Biochemist: How does a small helical protein grip a surface where lysines and an arginine lie among polar and greasy side chains? The target is a MarR family winged helix-turn-helix transcriptional regulator, and the binder has 77 residues.

Target: MEKTLDERLFEFEKKHENNWQHLIFSLRKHMDIWTTKNVNNPSGKIKHSYLPVLFGVRINGSTATQIAKRSVVIKQNISRTIKELENIGLITSRANKKDKRSERLDLTPEAKKFVLDAHLKVEQLQRDYKSLVGEKDLEVATNVLLKLIAYHESLNESNDKTDDEI

Starting binder: SNSNFTEEENKLLQDAVDLAFEFIAKILQLKKNGQDKEAKAIYDEAKSVLSKIKAEHPQFGFDAGYWLDLVDLAQEQ

Modelled complex:
């Protein structure tokens, strides 16, 4: 006797809660709430749109193109955000005489303090996870996620310009 | 890199995301302070405003489902 369409769909409903797309999406939302609650943002100065730039600028400086590539954000949004961050004293720029688009951006000391605090809070959360599930299981899960990310990146091979900047 | 959105659409997207984040942060702050009634008022406003943005701009990259889920999670804290 062949299963009906409804019977086949019902079998998938039983499995749905534990598929990885659901699990990862759910975990990500809870982590985002936790970081919003726990990372210091006095006076609400740091907008969500600033985060990709603040975490994308490396200690030696970065161009807007490099930041956009790291955060999968379109370059025009980055330009607006960079100006706002300069105006509030979180980023400075070093001019490039030949091309404004290759200006190098640096975090100010205030921005570095925010970014460091955010990293320390994420480490705190990771220690809580380690206490919950044990160091070995956490390491295994991390390595699995890295392998799965690499697999999908190889399938989708980014074509972000033949740029030699990352 | 080439953009699929106009400058105006990109501004709208960025503003919508920043607004959603602000709602969430406000709800969390009010609940931390024990101001559950005020947090509920912000939650109701957030649900209304973000649902309207979803209905009016379904094509422009704003992930309203994600942000509405976060608004719900913030209220549950």
């Amino acid at each position: 006797m062949e299963k009906t369409l409804d019977e086949r769909l019902f079998e998938f409903e039983k499995k749905h809660e534990n598929n990885w797309q659901h699990l990862i999406f759910s975990l990500r939302k809870h982590m985002d709430i936790w970081t919003t609650k726990n990372v210091n943002n006095p006076s609400g100065k740091i907008k969500h749109s600033y985060l990709p730039v603040l975490f994308g600028v490396r200690i030696n400086g970065s161009t807007a193109t490099q930041i956009a590539k790291r955060s999968v954000v379109i370059k025009q949004n980055i330009s607006r955000t960079i100006k706002e961050l300069e105006n509030i004293g979180l980023i400075t720029s070093r001019a490039n005489k030949k091309d404004k688009r290759s200006e190098r951006l640096d975090l100010t000391p205030e921005a570095k303090k925010f970014v460091l605090d955010a990293h320390l809070k994420v480490e705190q959360l990771q220690r809580d996870y380690k206490s919950l599930v044990g160091e070995k299981d956490l390491e295994v899960a991390t390595n699995v996620l890295l392998k799965l990310i690499a697999y999908h990146e190889s399938l989708n091979e980014s074509n972000d310009k033949t740029d030699d900047e990352i | 890199s080439n953009s699929n959105f106009t400058e105006e659409e990109n501004k709208l997207l960025q503003d919508a995301v920043d607004l959603a984040f602000e709602f969430i942060a406000k709800i969390l702050q009010l609940k931390k302070n024990g101001q559950d009634k005020e947090a509920k008022a912000i939650y109701d406003e957030a649900k209304s405003v973000l649902s309207k943005i979803k209905a009016e701009h379904p094509q422009f990259g704003f992930d309203a489902g994600y942000w509405l889920d976060l608004v719900d999670l913030a209220q549950e804290q």

Structural biologist: It has to complement the charges while covering the nonpolar patches. At the start, binder helix 1 runs past the target's H48, S49 and R80, and helix 3 lies against its F25, K29 and I33. All structures and binding changes here are computed, with none checked by measurement.

Biochemist: What does the first trial, L73A in binder helix 3, do?

Structural biologist: It is predicted to improve binding and becomes the current lead. Leucine touches the target's K29, H30 and I33, while alanine reaches only I33. Neighboring binder L70 gains contact with target D32, so the helix may settle differently, but the contacts offer no clear explanation.

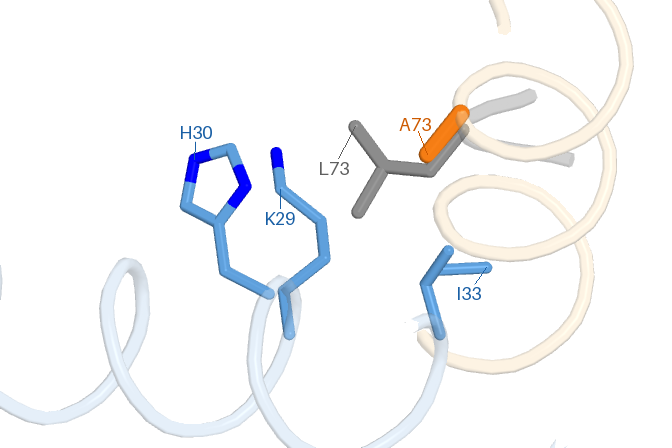
L73A beside target K29, H30 and I33, with the old side chain gray, the new one orange and target residues blue. In every panel, a dashed line is a polar contact in that particular model; the description keeps to bonds found in a majority of the models.

Biochemist: What about S3V with F21N?

Structural biologist: That pair is expected to hurt badly. Binder loop position 3 makes no lasting target contact either way. In helix 1, asparagine still meets target H48, but probably covers it less well than phenylalanine's broad ring. The two effects cannot be separated.

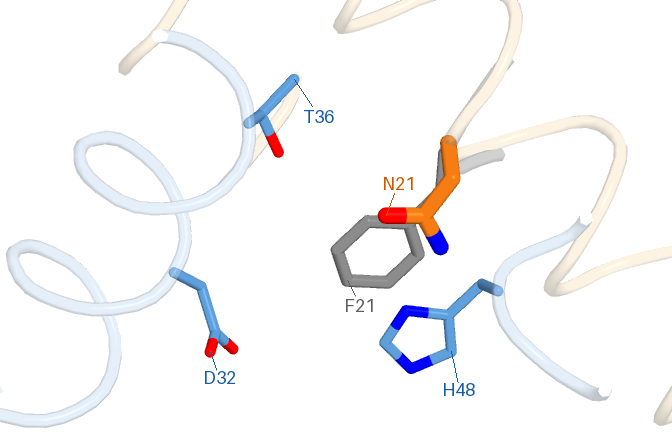
F21N with target D32, T36 and H48.

Biochemist: And N10Q with K11H, both in helix 1?

Structural biologist: This design outperforms the current lead in silico and replaces it. Where asparagine only grazes target N77, the longer glutamine hydrogen-bonds to it. Histidine also bonds to N77 and keeps lysine's packing and backbone hydrogen bond with target R80. Removing a positive charge beside that arginine may contribute, though neither substitution is tested alone.

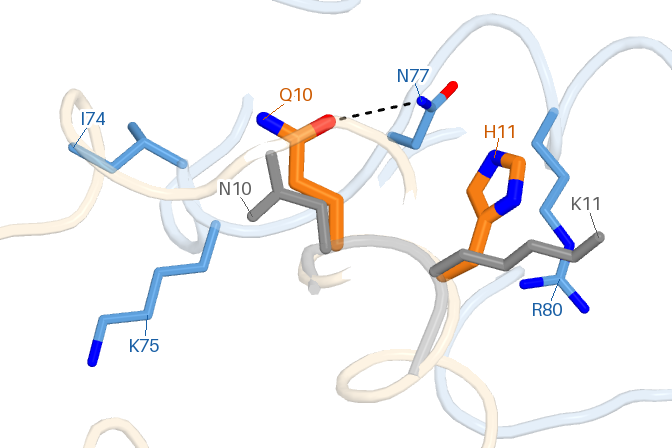
N10Q and K11H with target I74, K75, N77 and R80.

Biochemist: What happens with A73L and Q75I in helix 3?

Structural biologist: Together they are expected to help, and both carry into the current lead. The restored leucine regains target K29 and H30, while binder position 75 has no persistent target contact before or after. Since removing this leucine was favorable earlier, the gain might come from isoleucine or the changed background.

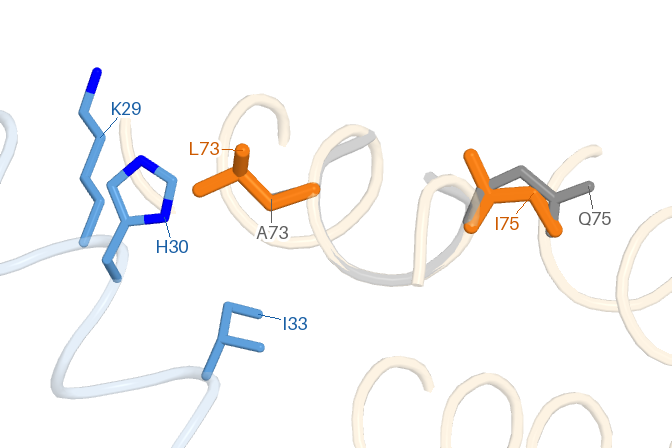
A73L and Q75I with target K29, H30 and I33.

Biochemist: How does L28I fare in helix 1?

Structural biologist: Predicted binding is essentially unchanged, so leucine stays. Both isomers nestle against the target's I33, T36 and K37, suggesting that this patch accepts either branching pattern.

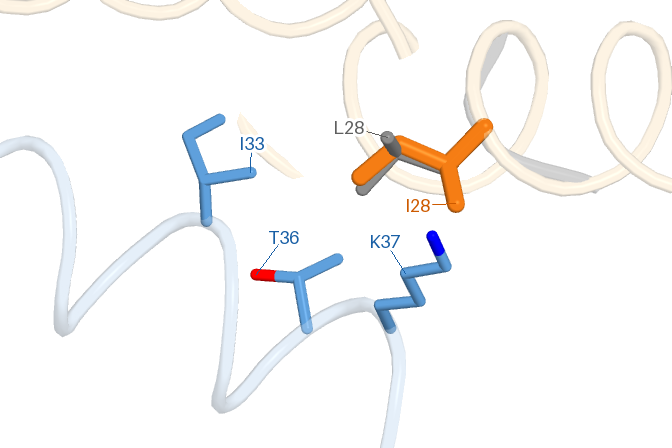
L28I with target I33, T36 and K37.

Biochemist: And F5G with Q14S?

Structural biologist: They are predicted to impair binding severely. In helix 1, glutamine lies against target S49, Q76 and R80 and hydrogen-bonds to T81. Serine seems too short, losing that bond and merely brushing the rest. Glycine also removes a faint contact with target K75 and may loosen the binder's opening loop.

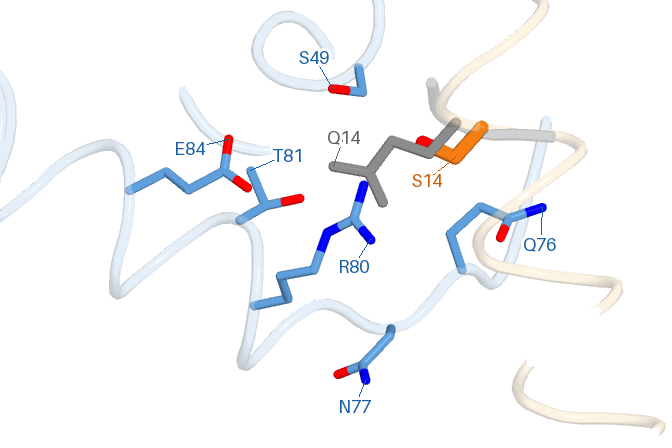
Q14S with target S49, Q76, N77, R80, T81 and E84.

Biochemist: What comes of D63N with A74V in helix 3?

Structural biologist: The design underperforms by a wide margin in silico. Neutral asparagine gives up aspartate's salt bridge to target K75. Valine presses more closely than alanine on target I33, but binder L28 loses its contact there. Lost charge pairing and crowding are both plausible causes.

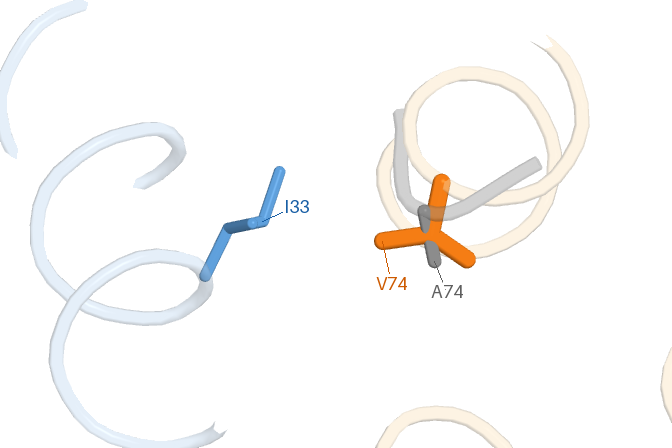
A74V with target I33.

Biochemist: What about H11F alone?

Structural biologist: It makes no appreciable difference in silico and is not kept. Phenylalanine preserves the packing on target N77 and R80 and the backbone bond to R80. Histidine's hydrogen bond to N77 disappears, so it looks dispensable.

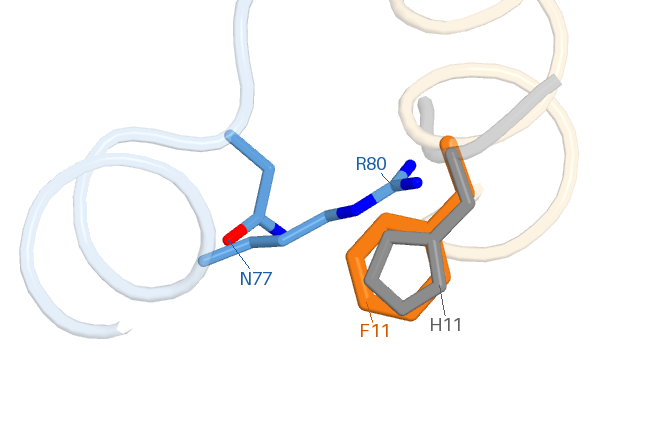
H11F with target N77 and R80.

Biochemist: And E7L with F21V in helix 1?

Structural biologist: These are expected to hurt greatly. Leucine drops glutamate's glancing contact with target N77. Valine still touches target H48, yet binder Q14, F62 and L70 each lose a contact. Greasiness alone may be insufficient at position 21, though E7L could share the blame.

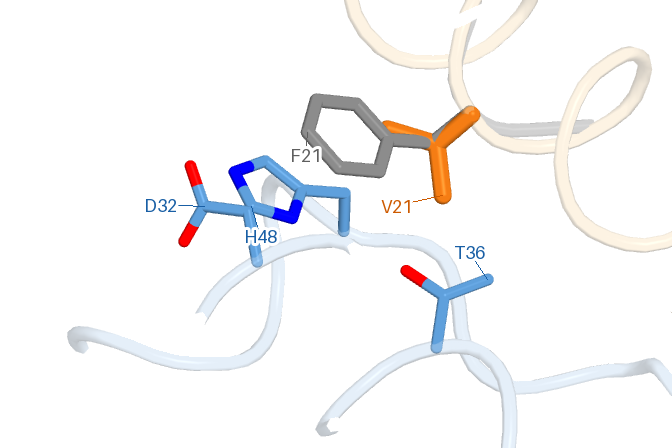
F21V with target D32, T36 and H48.

Biochemist: How do K32E and F62V compare?

Structural biologist: Predicted binding holds about level, and the current lead stands. In helix 1, glutamate just reaches target K37, where lysine has no settled contact. In helix 3, valine loses phenylalanine's packing on target F25. Either that ring contact matters little or the charge reversal compensates.

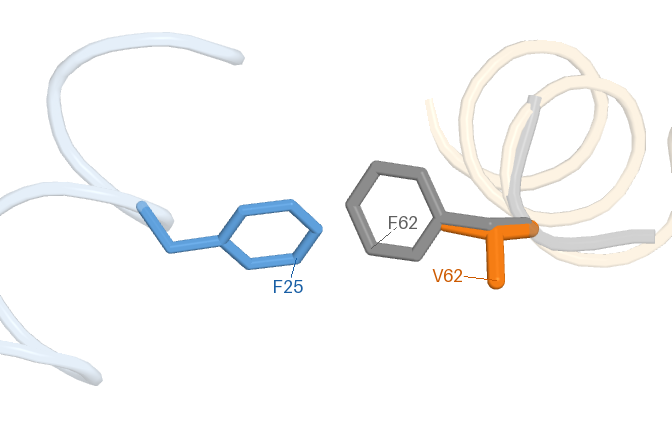
F62V with target F25.

Biochemist: What does D63P do?

Structural biologist: It is predicted to impair binding. The salt bridge to target K75 vanishes and no contact replaces it. As with asparagine, this suggests the negative charge is useful, although proline may also disturb helix 3.

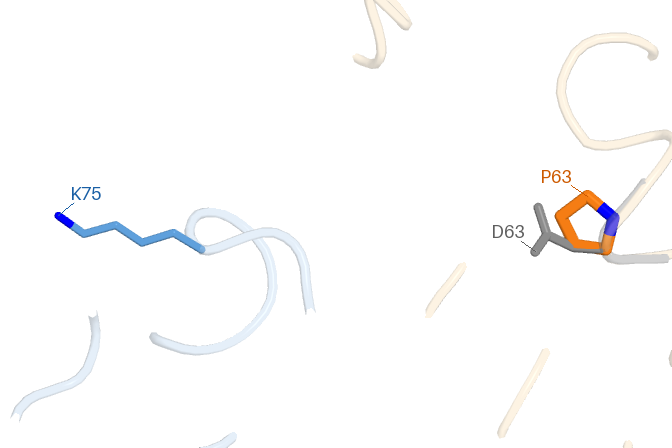
D63P with target K75.

Biochemist: And Y66A with L70E, along the same helix?

Structural biologist: The pair underperforms in silico. Tyrosine lies on target F25 and K29 and hydrogen-bonds to D32, whereas alanine retains only F25. Glutamate keeps leucine's contact with K29 but loses I33 and puts a negative charge near D32. Both lost packing and repulsion probably count.

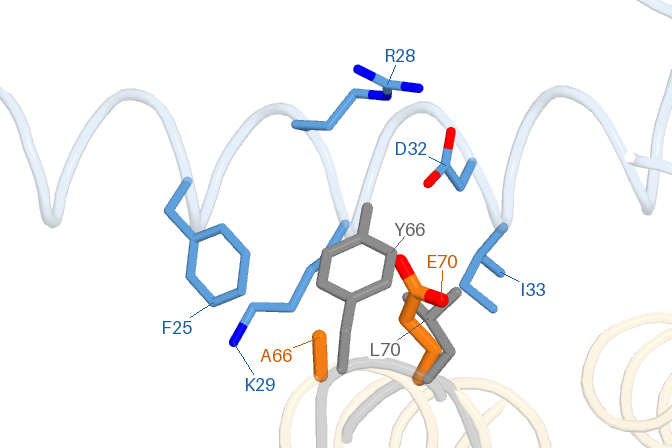
Y66A and L70E with target F25, R28, K29, D32 and I33.

Biochemist: What about D15N with F62W?

Structural biologist: That combination is expected to hurt. In helix 1, the salt bridge to target R80 becomes a hydrogen bond from a neutral amide, typically a weaker pairing. Tryptophan still rests on target F25, so I suspect the lost charge, without excluding the extra bulk.

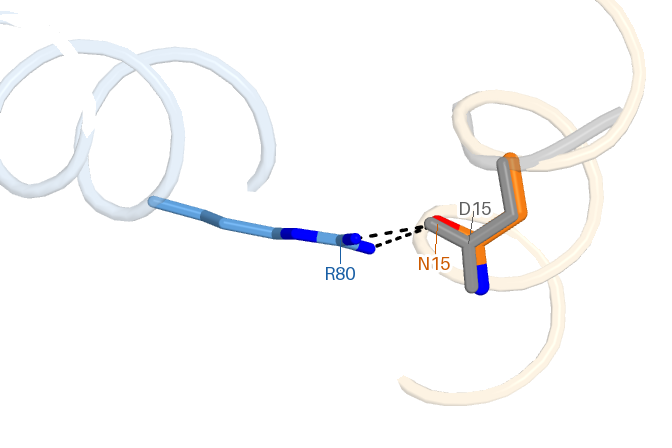
D15N with target R80.

Biochemist: And F62L with Y66E?

Structural biologist: They are predicted to impair binding. Leucine lets go of target F25, while glutamate touches it but lacks tyrosine's contacts with K29 and D32. Because the F25 contact was lost without an overall penalty in the F62V pair, tyrosine's removal is the likelier cause.

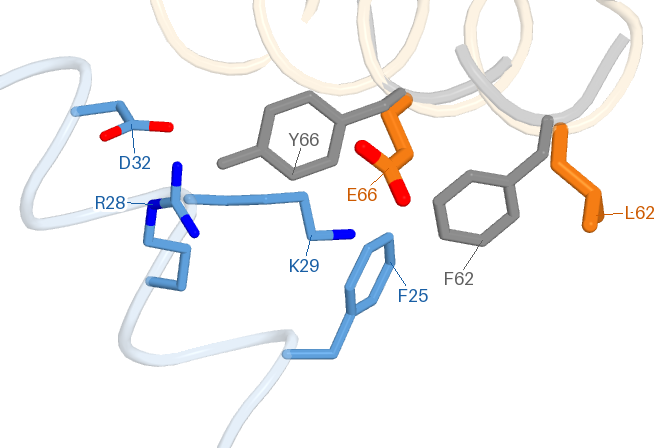
F62L and Y66E with target F25, R28, K29 and D32.

Biochemist: How about Q10A with H11I?

Structural biologist: They are expected to neither help nor hurt, and are not adopted. Glutamine only skims target K75 and N77 in the current lead, whereas alanine packs on Q76 and makes a backbone hydrogen bond with N77. Isoleucine keeps only histidine's packing on R80, but binder Q14 gains a bond to N77. The rearranged contacts seem to balance out.

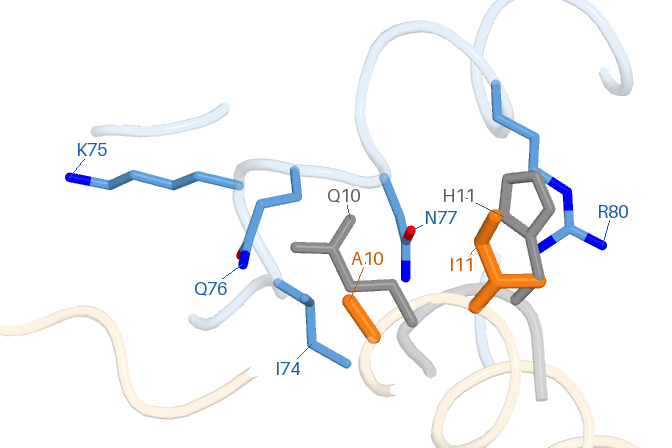
Q10A and H11I with target I74, K75, Q76, N77 and R80.

Biochemist: And D15E with F21Q?

Structural biologist: This design underperforms heavily in silico. Glutamate keeps the charge but loses the salt bridge to target R80, suggesting that length matters too. Glutamine still meets target H48 and adds a hydrogen bond to T36, which does not rescue the pair.

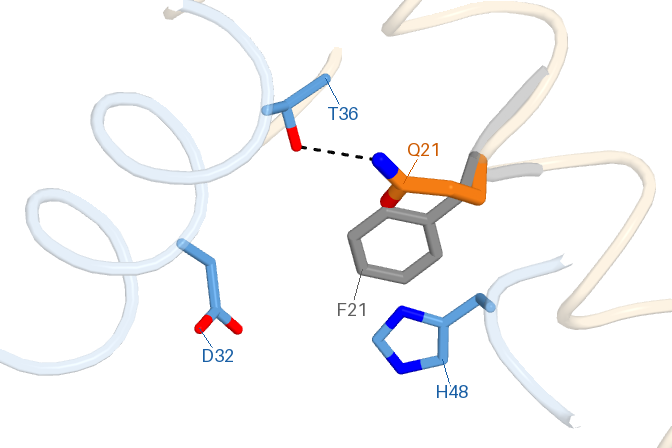
F21Q with target D32, T36 and H48.

Biochemist: Which design comes out best overall?

Structural biologist: The lead from the fourth trial, carrying N10Q, K11H and Q75I, with L73 restored. It far outperforms the start in silico, and its interface is modelled with confidence.

Final binder: SNSNFTEEEQHLLQDAVDLAFEFIAKILQLKKNGQDKEAKAIYDEAKSVLSKIKAEHPQFGFDAGYWLDLVDLAIEQ

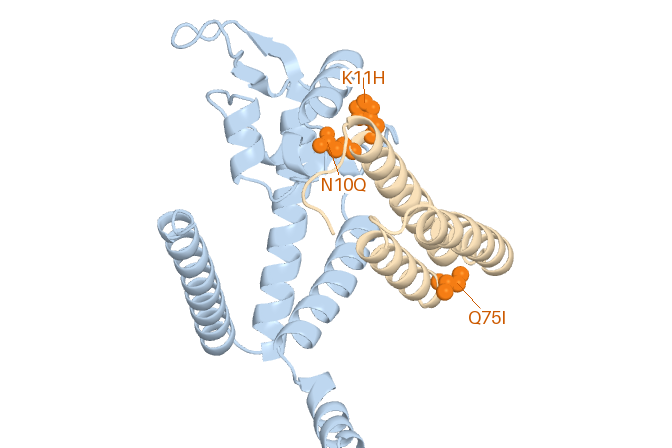
The whole final complex, with the target pale blue, the binder pale orange and side chains that differ from the start as orange spheres.

Biochemist: So what does this target want from a binder?

Structural biologist: The predictions favor aspartates at binder positions 15 and 63, facing target R80 and K75. They also favor a long polar Q14 reaching target T81, an aromatic F21 against target H48, and Y66 with a nonpolar L70 over the target's K29, D32 and I33. Most of this evidence comes from paired substitutions, so individual contributions are inferred. Binder D18 and D69 also engage target S49 and K29, respectively, but are never varied.

There seems to be more freedom at binder positions 10 and 11, where several uncharged residues fit, and at 28, which takes leucine or isoleucine. The predictions argue against shortening Q14, replacing the rings at 21 or 66, neutralizing D15 or D63, lengthening D15, or placing an acid beside target D32.